Nanobody design against an Acidobacteriota AraC-type arabinose-binding/dimerisation domain-containing protein

Target sequence: MRSAAQSPFKVTHGAWGGLRPTELGERIQLRHLRGGASQACWLTMGAGSKVSTPGVAAECIVTVIEGRLTCLVLGNELQLLPTHHALIPPHVPFLLRAAGRTSATVLLHCSSTLPEWPELQAE

Starting nanobody, numbered sequentially like the target: QVQLQESGGGLVQAGGSLRLSCAASGILGIVDYMAWYRQTPGKQRERIAIINKFGKATYVDSVKGRFTISRDDAKNTMYLQMNSLIPEDTAVYYCNLTREYGNKLYQFWGRGTQVTVSS

A model of the two together, with the target as the first chain:
């Protein structure tokens, strides 16, 4: 059955778990959602794992979904819990570590006119 | 104390090639990222090439296929091979290193080297 809707706008939806994961190191999975002007990455980080980037060409929002996250940025060591966030300026390097003995789930979002993914390196 | 020494810049005719080098001293072990940036007057500094410690390189579209970044971890040196140069490549080129050490993340910059591409 066809929709009668003629809207020029479209909505894409789904669950993060339905997106194809990419392995990043031994204990990190990356799921990528890319729009025309924004990108988001869903990181599932095993306990003690870490990932770093020299920064991206856009502001980056780090949001903790589950677990405890240590974020190293601009000489600071931030301890982030679920619902906590960090807004990171363009071109600023940062490192994320699943803190303690538990895994962490992290949402990275870059709102930018430059649709380049964060360059992530796992240990 | 970490020091970065850039070399290889200069004047070259369009269509020519240059190889930039960035030697780092005062660093023990392997750096996480090595990158080249460039800046023209009145514009923001732009990262054009980056290579991680596993050798994976990424480039902006304007230089892809013409420039190649590489690293020599034994010498703590990175290189930018610049082929098929055009006048739009004229800029000050900066090397940049990113290193995690002691549960902290550090970034180091070179002083820059001028590349001028004439018609």
């Amino acid at each position: 059955m066809r929709s009668a809707a003629q809207s020029p706008f479209k909505v894409t939806h789904g669950a993060w778990g339905g997106l194809r994961p990419t392995e990043l190191g031994e204990r990190i999975q990356l799921r990528h959602l890319r729009g025309g002007a924004s990108q988001a990455c869903w990181l599932t980080m095993g306990a003690g794992s870490k990932v770093s980037t020299p920064g991206v060409a856009a502001e980056c929002i780090v949001t903790v979904i589950e677990g405890r996250l240590t974020c190293l940025v601009l000489g600071n060591e931030l301890q982030l819990l679920p619902t906590h966030h960090a807004l990171i300026p363009p071109h600023v390097p940062f490192l994320l570590r699943a803190a303690g003995r538990t895994s962490a789930t992290v949402l990275l979002h870059c709102s930018s006119t430059l649709p380049e993914w964060p360059e992530l390196q796992a240990e | 104390q970490v020091q970065l020494q850039e070399s290889g810049g200069g004047l070259v005719q369009a269509g020519g090639s240059l190889r930039l080098s960035c030697a780092a001293s005062g660093i023990l072990g392997i750096v996480d990222y090595m990158a080249w940036y460039r800046q023209t007057p009145g514009k923001q500094r732009e990262r054009i090439a980056i290579i991680n410690k596993f050798g994976k390189a990424t480039y902006v579209d304007s230089v892809k296929g013409r420039f190649t970044i590489s690293r020599d971890d034994a010498k703590n040196t990175m290189y930018l091979q610049m082929n098929s140069l055009i006048p739009e490549d004229t800029a000050v080129y900066y090397c940049n290193l990113t290193r995690e050490y002691g549960n902290k993340l550090y970034q180091f910059w070179g002083r820059g080297t001028q590349v001028t591409v004439s018609s």

Nothing here was measured: all structures and effects on binding were predicted by a model.

1. The first mutant carried Y33F in CDR1. The tyrosine lay against target S52, T53, P54 and Q121 and hydrogen-bonded to the backbone of S52, E119 and Q121. The replacement was predicted to boost binding, and this mutant became the reference, the design to beat. F33 kept the packing and extended it to target E119, although the hydrogen bonds disappeared, as did binder R47's salt bridge to E119. The ring probably mattered more than its hydroxyl, which is costly to remove from water.

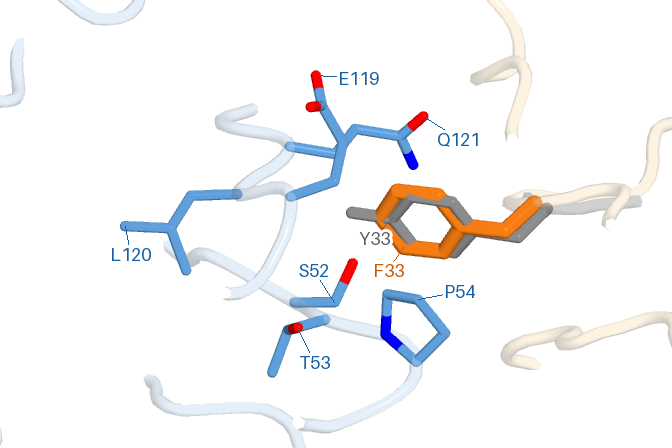
Y33F beside target S52, T53, P54, E119 and Q121, with the old side chain gray, the new one orange and target residues blue. Here and below, any dashes link polar atoms that lie close in one sampled model; a bond that most other predictions lack is treated as absent in the text.

2. K53A in CDR2 was paired with E100N in CDR3. K53 had contacted target Q121 and formed a salt bridge with E123, while E100 had bridged to target K50 and R97 and touched L95. The mutant scored far below the reference and could not be placed confidently on the target. Losing salt bridges at both sites was a plausible cause, though neither replacement was tested alone.

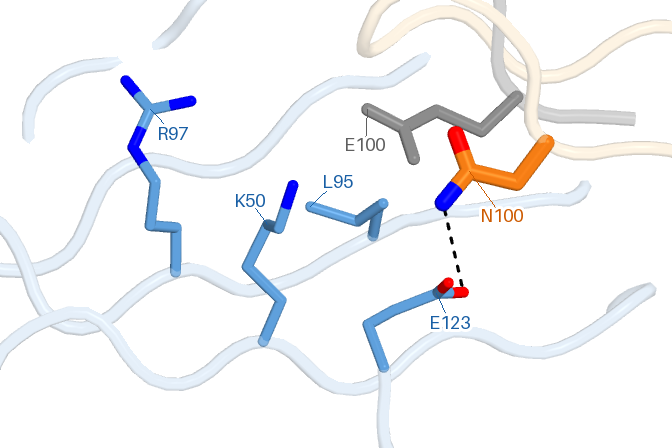
E100N near target K50, L95, R97 and E123.

3. F54N replaced a CDR2 ring that rested against target Q121. It was expected to reduce affinity. No reliable binding geometry emerged, but a small polar amide presumably could not supply the ring's broad packing surface.

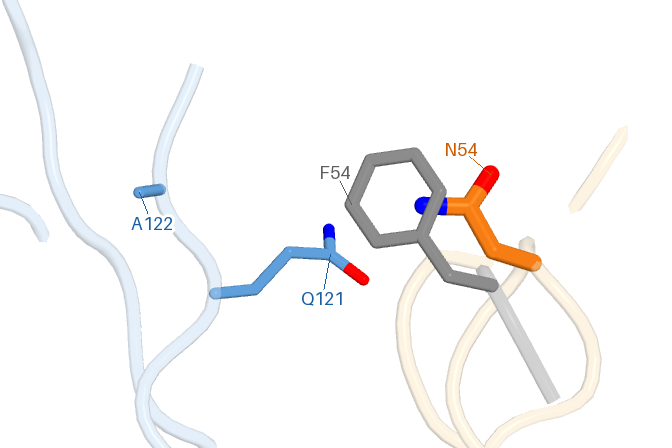
F54N near target Q121 and A122.

4. F33G came with I50N in CDR2. Both original side chains touched target P54 and E119, and F33 also covered S52, T53 and Q121. The result was a large predicted loss, with the binder's position left uncertain. Together the replacements probably stripped away the nonpolar cover over the target's proline.

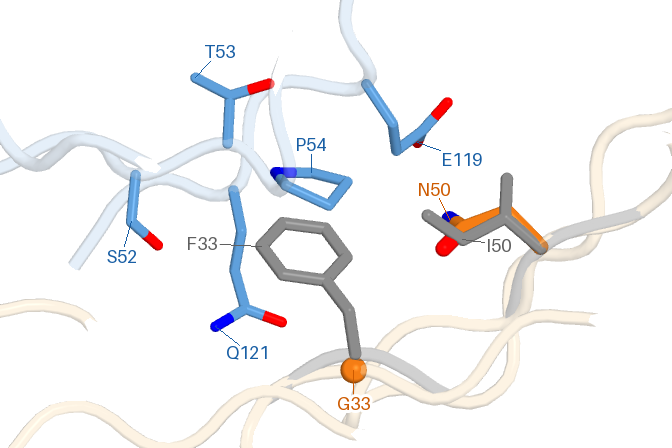
F33G and I50N, laid onto the earlier design's pose, with target S52, T53, P54, E119 and Q121.

5. T58H in CDR2 accompanied K104W in CDR3. T58 had hydrogen-bonded to target E119, and K104 had only grazed target L72. The pair was predicted to boost binding and entered the reference. H58 leaned on E119, while W104 spread over target L72, G75 and N76. Binder R47 regained its salt bridge, though binder E100 lost its bridge to target R97. The larger rings may have helped by burying more surface, but this mutant could not apportion the credit.

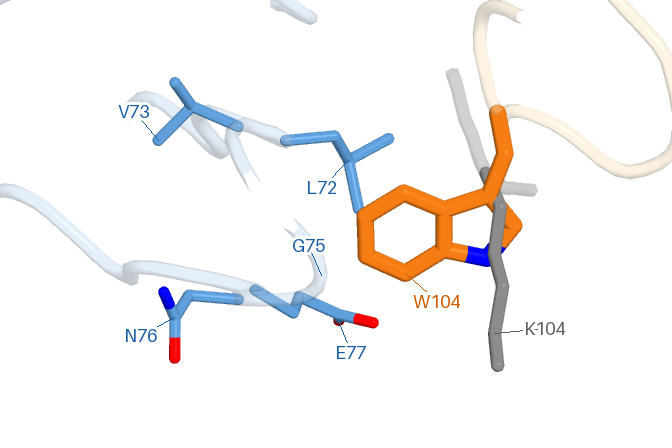
K104W beside target L72, G75, N76 and E77.

6. D32Q in CDR1 was combined with Q107R in CDR3. D32 had hydrogen-bonded to target Q121 while sitting near the similarly charged E123. Q107 had bonded to the backbone of target P54 and touched P93. The mutant was expected to reduce affinity sharply. With no trustworthy model of the complex, the loss could not be traced to either site.

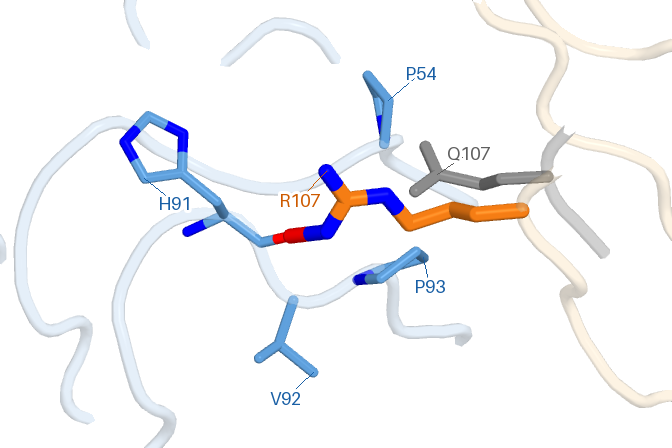
Q107R near target P54, H91, V92 and P93.

7. W104K restored the lysine in place of the tryptophan lying across target L72, G75 and N76. It scored below the reference. K104 merely brushed L72, and binder L105 lost contact with target S52. This suggested that the tryptophan's packing was useful in this background.

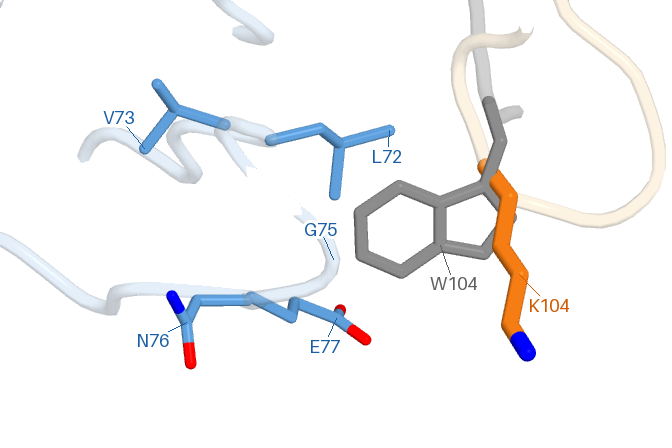
W104K beside target L72, G75, N76 and E77.

8. D32V was joined by T98D in CDR3. D32 had bonded to target Q121, and T98 had sat against target P54. Binding was predicted to diminish greatly, and no dependable placement was found. Valine's side chain cannot hydrogen-bond, and aspartate would put a charge against a nonpolar ring, so either could have been responsible.

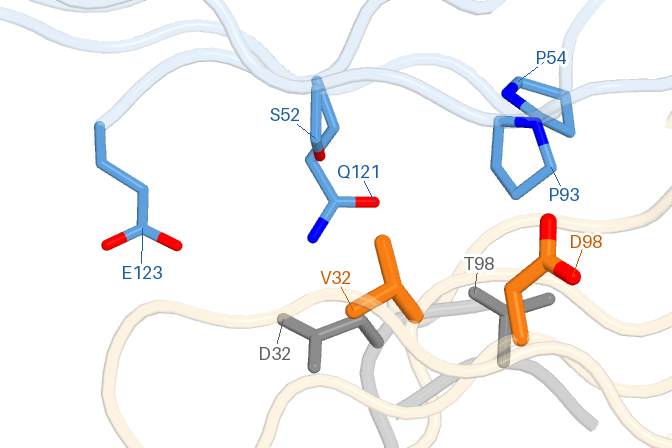
D32V and T98D near target S52, P54, P93, Q121 and E123.

9. N52A shortened a CDR2 residue that made only glancing contact with target L120 and Q121. The mutant scored far below the reference, and its orientation on the target was unresolved. Such light contacts did not explain the loss; the asparagine may have helped shape its own loop.

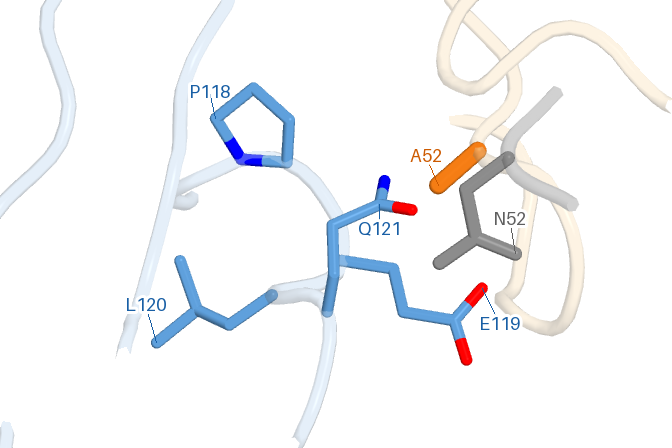
N52A near target P118, E119, L120 and Q121.

10. Q107R alone replaced the glutamine that bonded to the backbone of target P54 and touched P93. It brought a large predicted loss. R107 stayed against P93 but bonded to the backbone of target H91 instead, and binder L105 gained contact with target L95. The longer side chain apparently suited this version of CDR3 poorly, though the contacts did not show why.

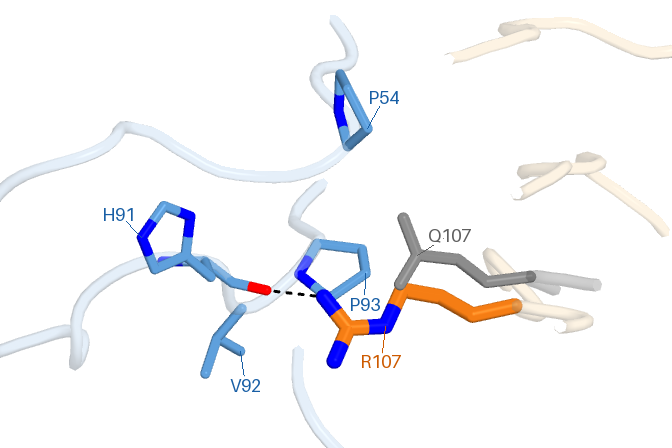
Q107R with target P54, H91, V92 and P93.

11. D32Q alone neutralised and lengthened the residue that bonded to target Q121 near E123. It was expected to reduce affinity. Q32 lost the hydrogen bond and scarcely reached Q121. Any relief of charge repulsion seemingly failed to make up for the aspartate's fit.

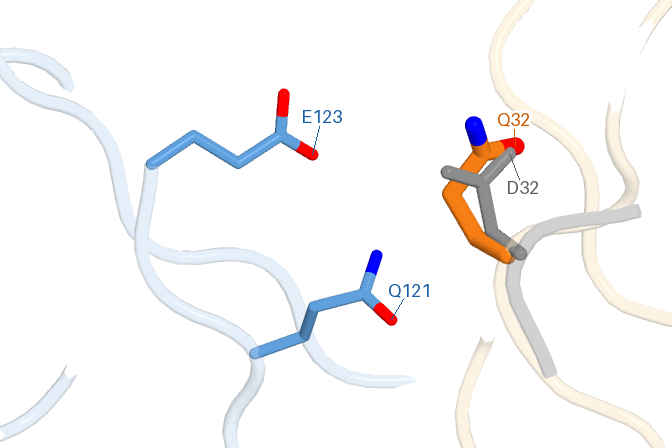
D32Q beside target Q121 and E123.

12. I50L moved the branch point of a side chain touching target P54 and E119. This was a predicted gain, and the reference adopted it. L50 touched the same two residues, so any advantage presumably lay in a subtly better fit.

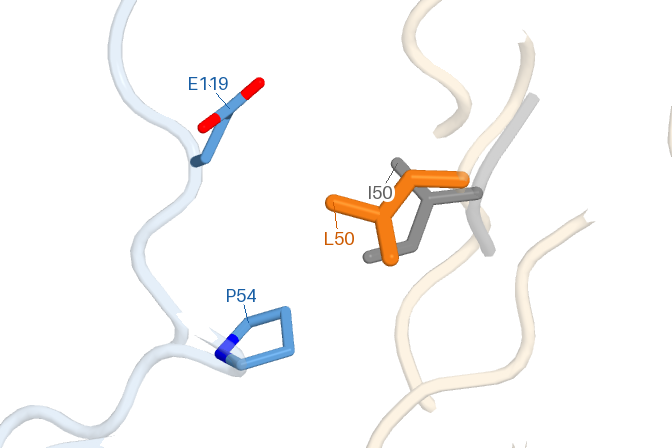
I50L against target P54 and E119.

13. W104K and Q107R were made together. W104 had covered target L72, G75 and N76, while Q107 had engaged target P54 and P93. The mutant scored above the reference and replaced it. K104 hardly touched L72, but R107 lay against target L74 as well as P93 and bonded to the backbone of H91. Binder E100 recovered its salt bridge to target R97. Each replacement had been a predicted loss alone, before I50L, so their effects seemed to depend on each other, on L50, or both.

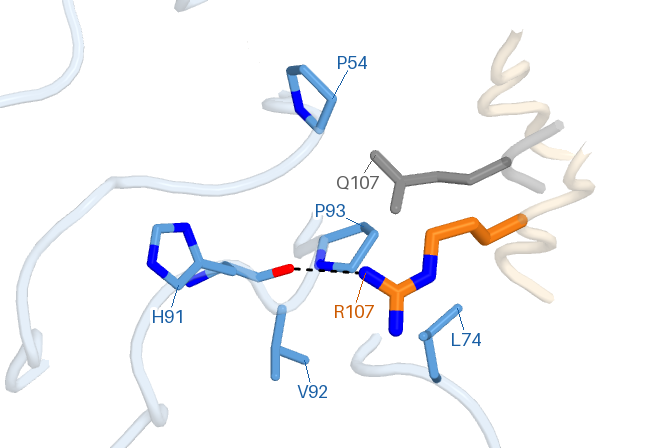
Q107R with target P54, L74, H91, V92 and P93.

14. L28T and D32Q both altered CDR1. L28 had no persistent target contact, whereas D32 bonded to target Q121. The pair was predicted to diminish binding greatly. T28 likewise made no lasting contact, and Q32 bonded to target E123 and, through its own backbone, to Q121. Binder T98 lost contact with target P54, hinting at a shifted interface for which new bonds did not compensate.

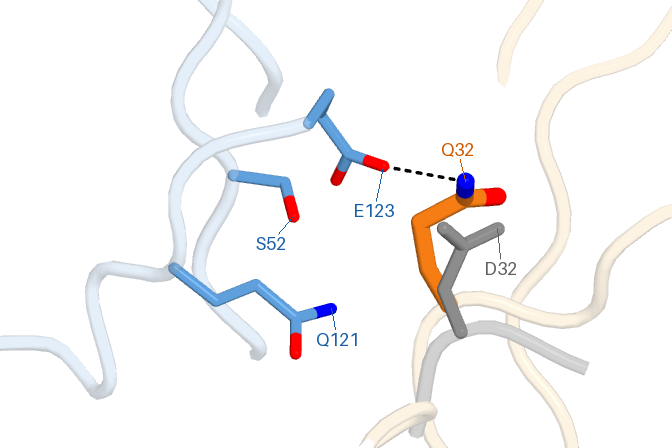
D32Q with target S52, Q121 and E123.

15. D32Q was tried without L28T, again replacing the aspartate bonded to target Q121. It scored far below the reference, so L28T was not needed for a large loss. Q32 bonded to target S52 instead. Binder R47 and N52 gained contacts, but L50 left target E119 and T98 left target P54, again suggesting an unfavorable shift.

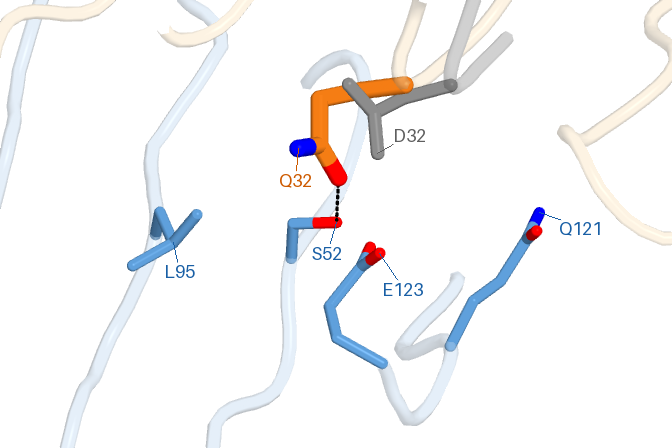
D32Q with target S52, L95, Q121 and E123.

16. D32N removed the charge near target E123 while preserving the size of the side chain bonded to Q121. It was expected to reduce affinity substantially. N32 bonded to target S52 and E123 and, through its backbone, to Q121. However, binder K53 lost its packing against Q121, and T98 lost target P54. Because even this close mimic fared poorly, the carboxylate itself probably mattered.

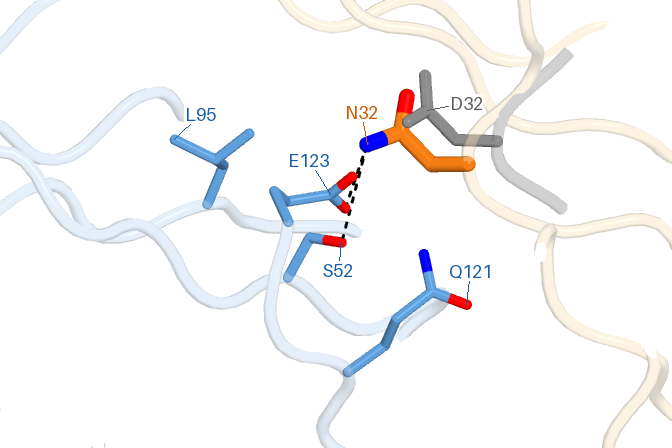
D32N with target S52, L95, Q121 and E123.

The best design was mutant 13, which carried Y33F, I50L, T58H and Q107R, with position 104 back to lysine. It scored far above the starting nanobody, and its modelled interface was moderately confident.

Final sequence: QVQLQESGGGLVQAGGSLRLSCAASGILGIVDFMAWYRQTPGKQRERIALINKFGKAHYVDSVKGRFTISRDDAKNTMYLQMNSLIPEDTAVYYCNLTREYGNKLYRFWGRGTQVTVSS

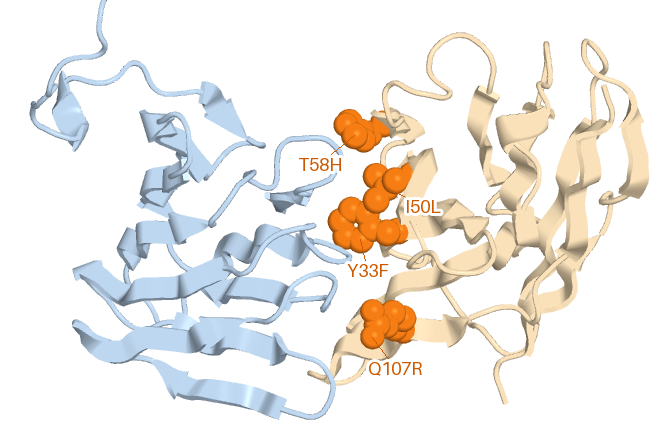
The whole final complex, with the target pale blue, the binder pale orange and side chains that differ from the start as orange spheres.

The predictions favored nonpolar cover over target P54, with phenylalanine at binder position 33 and leucine at 50, alongside T98. Along the target's W117–E123 stretch, they favored aspartate at binder position 32, asparagine at 52 and an aromatic ring at 54. The best model also paired binder R47 and H58 with target E119, binder K53 with target E123, and binder E100 with target K50 and R97, although these contributions were never isolated. Binder L105 and R107 covered target P93, but arginine at 107 was favored only alongside K104 and L50; with Q107, tryptophan was preferred at 104.

The predictions argued against neutralising binder D32 despite the nearby like charge, and against shrinking N52 or F54. Paired replacements also cautioned against removing the salt bridges or putting small, polar or charged side chains in place of those covering target P54. Extra hydrogen bonds were no guarantee of a predicted gain, particularly when packing against that proline was lost.